The target is a bacterial thioesterase: MAEYHLVQRVLFQHCDPAGIVFYPRYFEMINATVEQWFADELQYSFAKMHLTEKVGVPTAAIETNFKAPSFLEDRLDFKLQVESIGAKSVNLQLQVSCAAQLRLEAKITLVFVSLQQAVPKSILWPLDLREKFARYQSD

The starting nanobody, numbered sequentially along its chain: EVQLVESGGGLVQPGGSLTLSCAASGFTIDNFNLAWYRQAPGKKRELVAYIFVEGNAFYMKSVKGRFTISRDNAKNSVYLQMNSLRAEDTAVYYCAAHDLELPLTYWGQGTLVTVSS

In silico complex, binder last:
Amino acid sequence: MAEYHLVQRVLFQHCDPAGIVFYPRYFEMINATVEQWFADELQYSFAKMHLTEKVGVPTAAIETNFKAPSFLEDRLDFKLQVESIGAKSVNLQLQVSCAAQLRLEAKITLVFVSLQQAVPKSILWPLDLREKFARYQSD
Amino acid sequence: EVQLVESGGGLVQPGGSLTLSCAASGFTIDNFNLAWYRQAPGKKRELVAYIFVEGNAFYMKSVKGRFTISRDNAKNSVYLQMNSLRAEDTAVYYCAAHDLELPLTYWGQGTLVTVSS
Repeated sequence: MAEYHLVQRVLFQHCDPAGIVFYPRYFEMINATVEQWFADELQYSFAKMHLTEKVGVPTAAIETNFKAPSFLEDRLDFKLQVESIGAKSVNLQLQVSCAAQLRLEAKITLVFVSLQQAVPKSILWPLDLREKFARYQSD
Repeated sequence: EVQLVESGGGLVQPGGSLTLSCAASGFTIDNFNLAWYRQAPGKKRELVAYIFVEGNAFYMKSVKGRFTISRDNAKNSVYLQMNSLRAEDTAVYYCAAHDLELPLTYWGQGTLVTVSS
């Protein structure tokens, strides 16, 4: 089973004055990892979803556990795997490490929604997308 | 007024121990991650130990196993127990509080630790 990796460098914009990542900035970096995974590995970019098909994958829940601080200029490895695949949702596991040292763990729930109406409505995953998710499913 | 005040520094022989204390006033430490940094002469300030709100701790490699950071929210204080001290531990030690709501850091004035025979 595959796993997805995105390396992101800690920039000044991510840090408090002491050069340590201010925790909300991880959520931006986590979301960028999910977006890039959809674009690169699932061939289903957020632009295609929102601008062409009027669908989306809003985050319904996120749980994080911080293990160590990250520092300005760190190269963080964002590792993403699929934990489980529901009919209208997917649960993702994410680990952030630097030089093999764990910095943060996250669990993310995405829901597939139609944006055709003013109120988003959850919808079933297409079969081809479920198959692509399964390639990244951890054991 | 927001303050962090370190105490407990001094002269100690190699292999000795010291306990540093840092008392916060003007704010409560409950919603802060806390840290000890040090700065040796002619060197940049570096992180020594970091403790999260939930009590989980991180240490730089050179002090892991010798130093212990702890927090006491009831006393509004953070501590650094330093054991098996070495000459290279000589530095000014600073207490810091990292805000969880804003990207702000509060600093103490520092306390000198000298490890010398």

Every structure and binding outcome described here is predicted by computation, and none has been measured.

## Candidate 1: Asn56Asp and Pro103Met

The binder's Asn56, in CDR2, hydrogen-bonds to the backbone of target Phe66, while its Pro103, in CDR3, rests against target Asp16 and Phe22. This candidate combines Asn56Asp with Pro103Met.

Predicted affinity decreases sharply, and the starting design remains the running best. The model cannot place the variant reliably. Aspartate lacks asparagine's side-chain hydrogen-bond donor, and methionine lacks proline's rigid ring, so either substitution could be responsible.

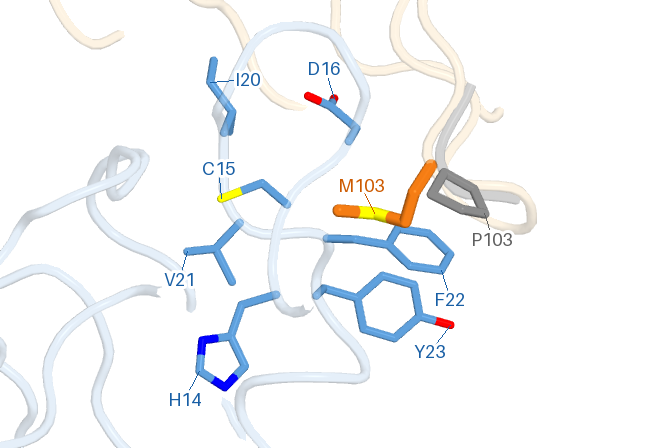
Pro103Met, overlaid on the earlier design's pose, with the old side chain gray, the new one orange, and target residues including Asp16 and Phe22 blue. Dashes in these pictures mark polar contacts in a single prediction; the text goes by what most predictions agree on, which may be fewer bonds.

## Candidate 2: Glu101Ile

Glu101Ile replaces a charged CDR3 residue that only grazes target Phe22.

The candidate underperforms the running best in silico and has no dependable binding geometry. The old contact is too slight to explain this. One possibility is that the position faces mostly water, which suits glutamate better than isoleucine.

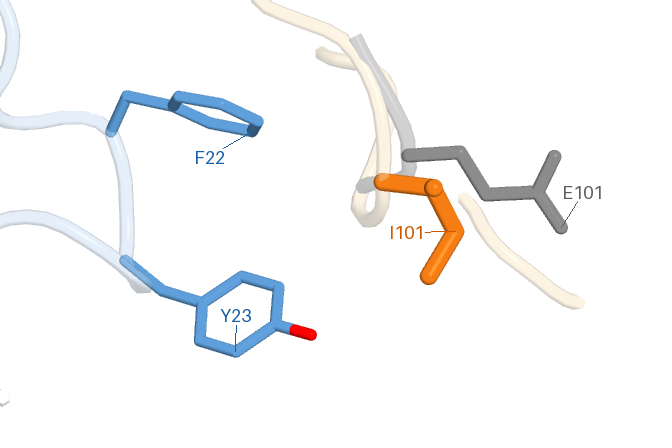
Glu101Ile beside target Phe22 and Tyr23.

## Candidate 3: Phe52Leu and Leu102Glu

The binder's Phe52, in CDR2, lies along target Phe66, Lys67, Ala68 and Pro69, whereas its Leu102, in CDR3, just brushes target Phe22. The substitutions are Phe52Leu and Leu102Glu.

The modelled interaction gets much weaker, and no trustworthy arrangement of the complex emerges. Leucine may cover that stretch of the target less well than a flat ring does, although this pair cannot separate that effect from the new charge at 102.

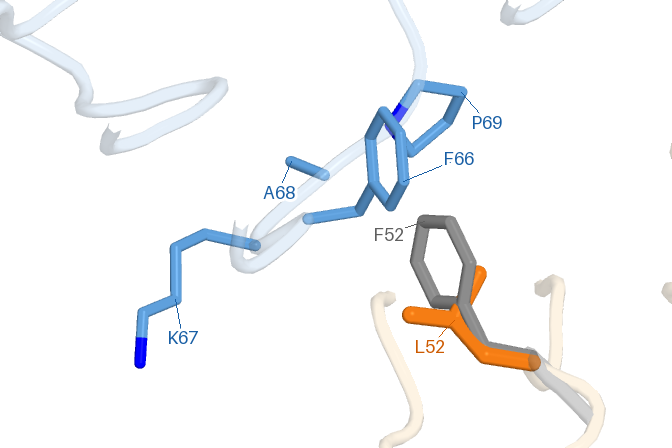
Phe52Leu, overlaid on the earlier design's pose, with target Phe66, Lys67, Ala68 and Pro69.

## Candidate 4: Tyr50Phe and Glu101Phe

Tyr50Phe removes the hydroxyl from a CDR2 ring that sits against target Ile20 and Pro69. Glu101Phe accompanies it, at the fringe of target Phe22.

By the model, this candidate is less likely to bind than the running best, and its placement is uncertain. A hydrophobic residue at 101 may again be unfavorable, but the missing hydroxyl could also matter.

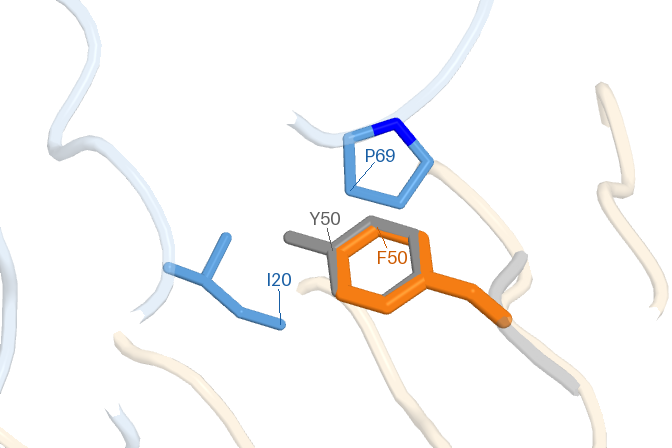
Tyr50Phe with target Ile20 and Pro69.

## Candidate 5: Phe52Arg and Asn56Tyr

Phe52Arg and Asn56Tyr change two binder residues that meet target Phe66, the first through packing that extends to Pro69 and the second through a hydrogen bond to the backbone.

The pair underperforms by a wide margin in silico, leaving no reliable view of its contacts. Plausibly, a flexible, charged arginine replaces the ring poorly, or tyrosine is too long to reproduce asparagine's hydrogen bond.

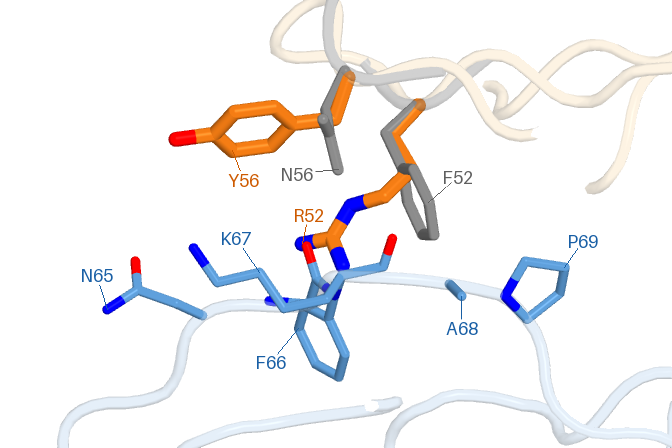
Phe52Arg and Asn56Tyr, overlaid on the earlier design's pose, along target Asn65 to Pro69.

## Candidate 6: Glu54Ala and Phe58Trp

Both Glu54Ala and Phe58Trp fall in CDR2. The binder's Glu54 makes only marginal contact with target Phe66, and its Phe58 leans on target Ala68 and Pro69.

Predicted affinity increases greatly, and both substitutions pass into the new running best. Ala54 has no persistent partner on the target. Trp58 keeps the old contacts and also reaches target Phe71. Its larger ring system probably buries more nonpolar surface, though removing the charge at 54 may contribute too.

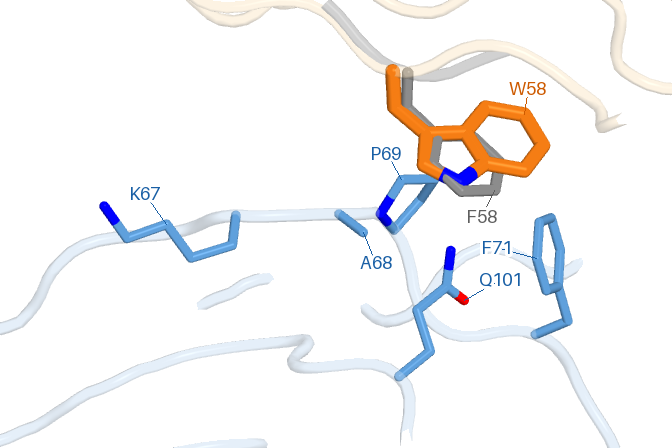
Phe58Trp among target residues including Ala68, Pro69 and Phe71.

## Candidate 7: Leu102Glu

Leu102Glu now appears alone, replacing the binder leucine that skims target Phe22.

The modelled interaction gets stronger, so Glu102 is carried forward. It touches Phe22 as lightly as leucine does, and contacts therefore do not explain the gain. A charged side chain may simply suit the watery rim of the interface. The result also points to Phe52Leu as the likelier problem in candidate 3, although the background differs.

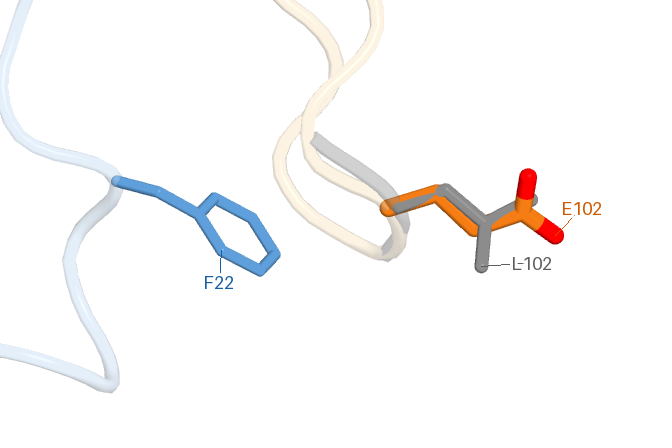
Leu102Glu near target Phe22.

## Candidate 8: Pro103Gly

Pro103Gly removes the CDR3 ring that nestles against target Asp16 and Phe22.

This variant is far less likely to bind, by the model, which finds no convincing position for it. Proline restricts the backbone and offers a compact packing surface, and glycine does neither. Lost rigidity would also fit the methionine variant in candidate 1.

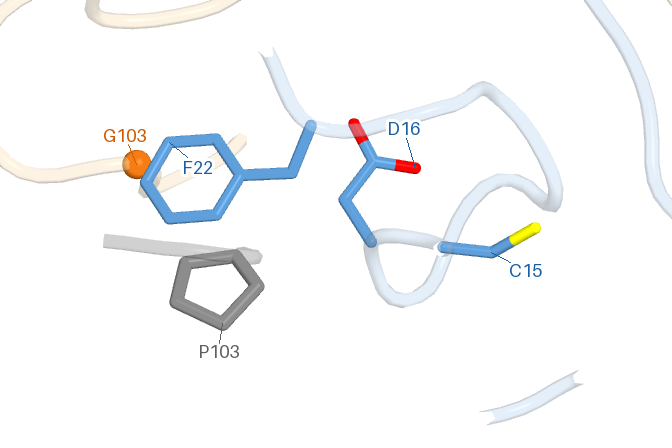
Pro103Gly with target Cys15, Asp16 and Phe22.

## Candidate 9: Leu100Ile

Leu100Ile exchanges the CDR3 leucine lying against target Tyr23 for its isomer.

Relative to the running best, predicted affinity decreases. Ile100 still meets Tyr23, but elsewhere the binder's Trp58 loses contact with target Phe71. Isoleucine branches closer to the backbone, which may shift how the whole nanobody sits even though side-chain size is unchanged.

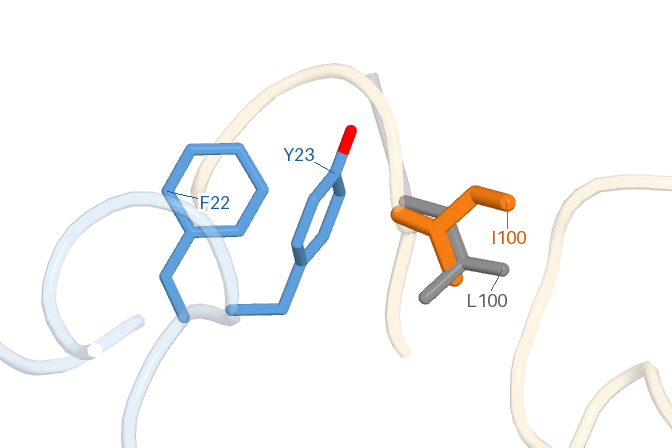
Leu100Ile beside target Phe22 and Tyr23.

## Candidate 10: Thr105Val

Thr105, in CDR3, hydrogen-bonds to target Asp16. Thr105Val keeps its branched shape but replaces the hydroxyl with a methyl group.

The candidate outperforms the running best in silico and takes its place. Val105 gives up the hydrogen bond and instead fits against target Asp16 and Ala18. A hydroxyl must shed water to bond across an interface, so its net contribution can be small, and here close nonpolar packing appears to be worth more.

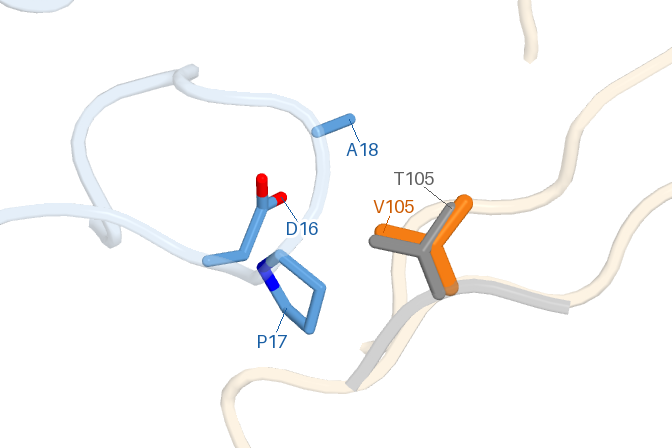
Thr105Val with target Asp16, Pro17 and Ala18.

## Candidate 11: His98Phe

His98Phe alters a CDR3 residue that hydrogen-bonds to target Asp16 and contacts target Ile20.

The modelled interaction becomes far weaker. Phe98 touches target Asp16, Ala18 and Ile20 but cannot form the hydrogen bond, and the binder's framework Trp107 loses its contact with Ala18. With valine already at 105, the substitution probably leaves the Asp16 carboxylate without a polar partner on the binder. The larger ring may also crowd the site.

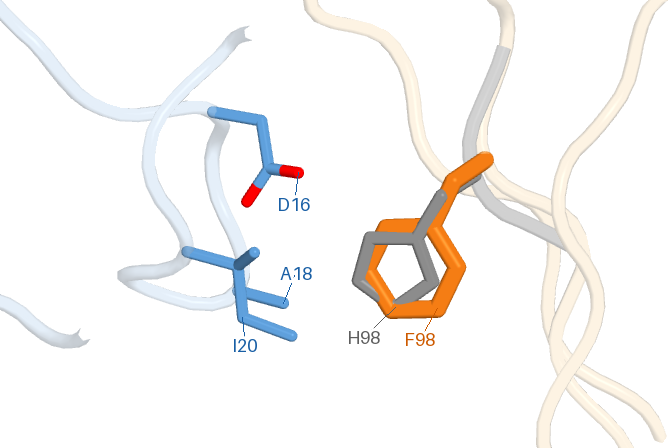
His98Phe with target Asp16, Ala18 and Ile20.

## Candidate 12: Glu101Pro

Glu101Pro puts a rigid residue in place of the CDR3 glutamate at the edge of target Phe22.

In silico, it underperforms the running best. Pro101 makes the same glancing contact, so the interface offers no direct explanation. Proline may strain the loop, but isoleucine, phenylalanine and proline all remove the charge, suggesting that glutamate helps through solvation or electrostatics.

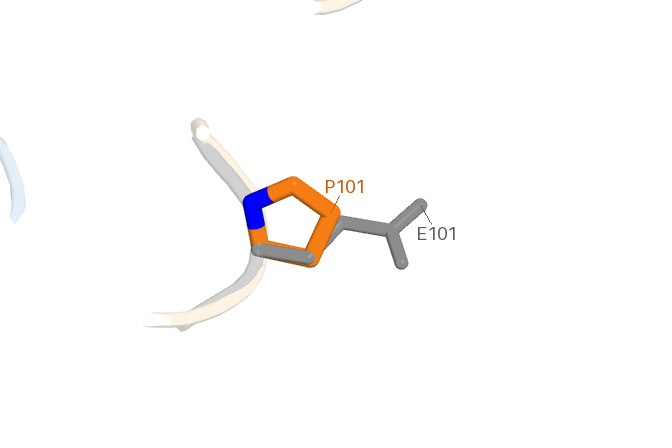
Glu101Pro, with no target residue close enough to be drawn.

## Candidate 13: Phe52Val

Phe52Val shortens the CDR2 side chain that spans target Phe66 to Pro69.

Predicted affinity falls steeply, and the model no longer settles on a bound arrangement. This substitution isolates position 52. Because valine is also nonpolar, hydrophobicity alone seems insufficient, and the site probably needs the reach and flat face of the ring.

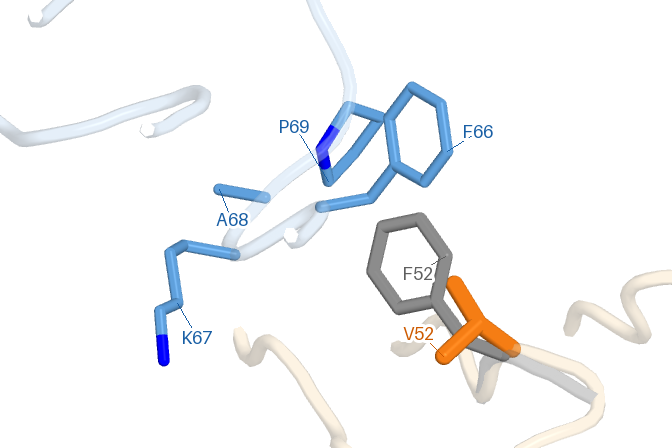
Phe52Val, overlaid on the earlier design's pose, with target Phe66, Lys67, Ala68 and Pro69.

## Candidate 14: Val105Met

Val105Met lengthens the binder side chain that sits against target Asp16 and Ala18.

The model rates this candidate less likely to bind than the running best. Met105 contacts target Pro17 and Ala18 but no longer Asp16, and the binder's Trp107 loses its hold on Ala18. Taken with the threonine result, this suggests a site that favors a nonpolar side chain but has room only for a compact one.

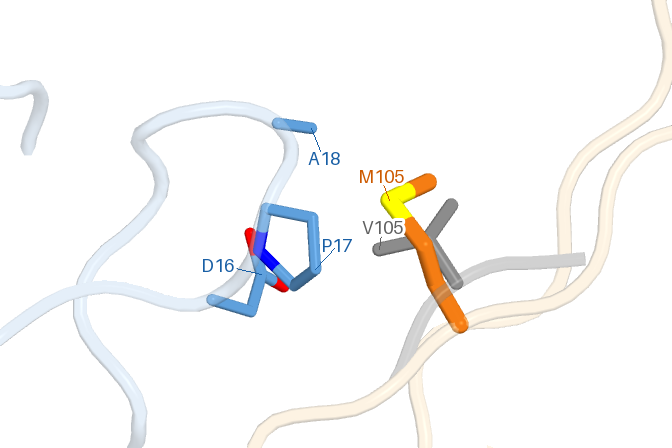
Val105Met with target Asp16, Pro17 and Ala18.

## Candidate 15: Phe52Asp and Asn56Leu

Phe52Asp puts a charge where the binder's ring covers target Phe66 to Pro69. Asn56Leu replaces the amide that bonds to the Phe66 backbone.

The result is a much weaker modelled interaction. Asp52 makes no lasting contact, Leu56 rests against target Lys67 with no hydrogen bond, and the binder's Leu100 parts from target Tyr23. Losing the ring could be enough, given Phe52Val, so the cost of Asn56Leu remains unknown.

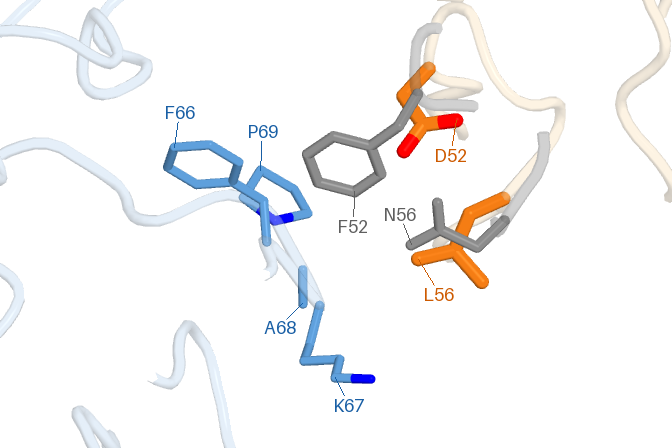
Phe52Asp and Asn56Leu with target Phe66, Lys67, Ala68 and Pro69.

## Candidate 16: Trp58Val and Glu102Tyr

Trp58Val shrinks the binder residue covering target Ala68, Pro69 and Phe71, while Glu102Tyr changes one that scarcely reaches target Phe22.

Predicted affinity decreases, and neither substitution is kept. Val58 retains Ala68 and Pro69 but misses Phe71, and Tyr102 gains no firmer contact with Phe22. Reduced packing at 58 and lost charge at 102 are both plausible causes.

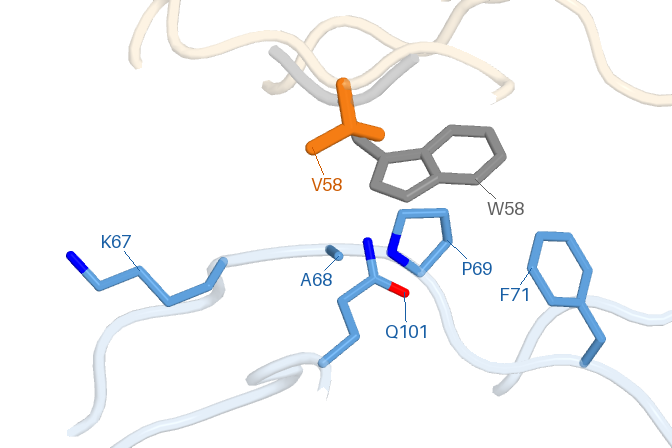
Trp58Val among target residues including Ala68, Pro69 and Phe71.

## The design and its interface

The overall best is candidate 10, which carries Glu54Ala, Phe58Trp, Leu102Glu and Thr105Val. It far outperforms the starting design in silico, and its interface is predicted with confidence.

Its sequence is: EVQLVESGGGLVQPGGSLTLSCAASGFTIDNFNLAWYRQAPGKKRELVAYIFVAGNAWYMKSVKGRFTISRDNAKNSVYLQMNSLRAEDTAVYYCAAHDLEEPLVYWGQGTLVTVSS

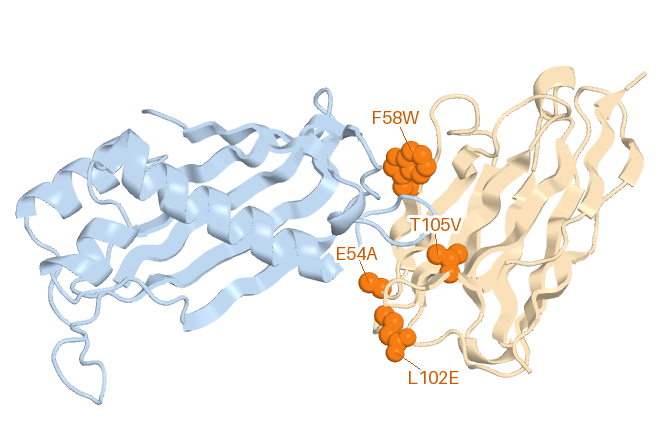
The whole final complex, with the target pale blue, the binder pale orange, and the side chains that differ from the start as orange spheres.

The predictions favor a binder that covers two patches of the target, both made largely of loops. On the patch from Phe66 to Phe71, they favor broad aromatic side chains in CDR2. The binder's Phe52 has the strongest support, since every candidate lacking it does far worse. Its Trp58 extends to target Phe71, which framework Leu47 also contacts. The binder's Tyr50 bridges the patches at target Ile20 and Pro69, and its Asn56 bonds to the target backbone, although positions 50, 56 and 58 are never changed alone.

On the target patch from Asp16 to Tyr23, the predictions favor a closely fitted CDR3: histidine at 98 as a hydrogen-bond partner for target Asp16, leucine at 100 against target Tyr23, rigid proline at 103, and compact, nonpolar valine at 105, with framework Trp107 reaching target Ala18. At binder positions 101 and 102, which hardly contact the target, they prefer glutamate to the less polar residues tried.

By the model, the changes to avoid are removing the ring at 52, giving up the polar contact at 98, moving the branch at 100, loosening the backbone at 103, lengthening the side chain at 105, and making the charged rim hydrophobic.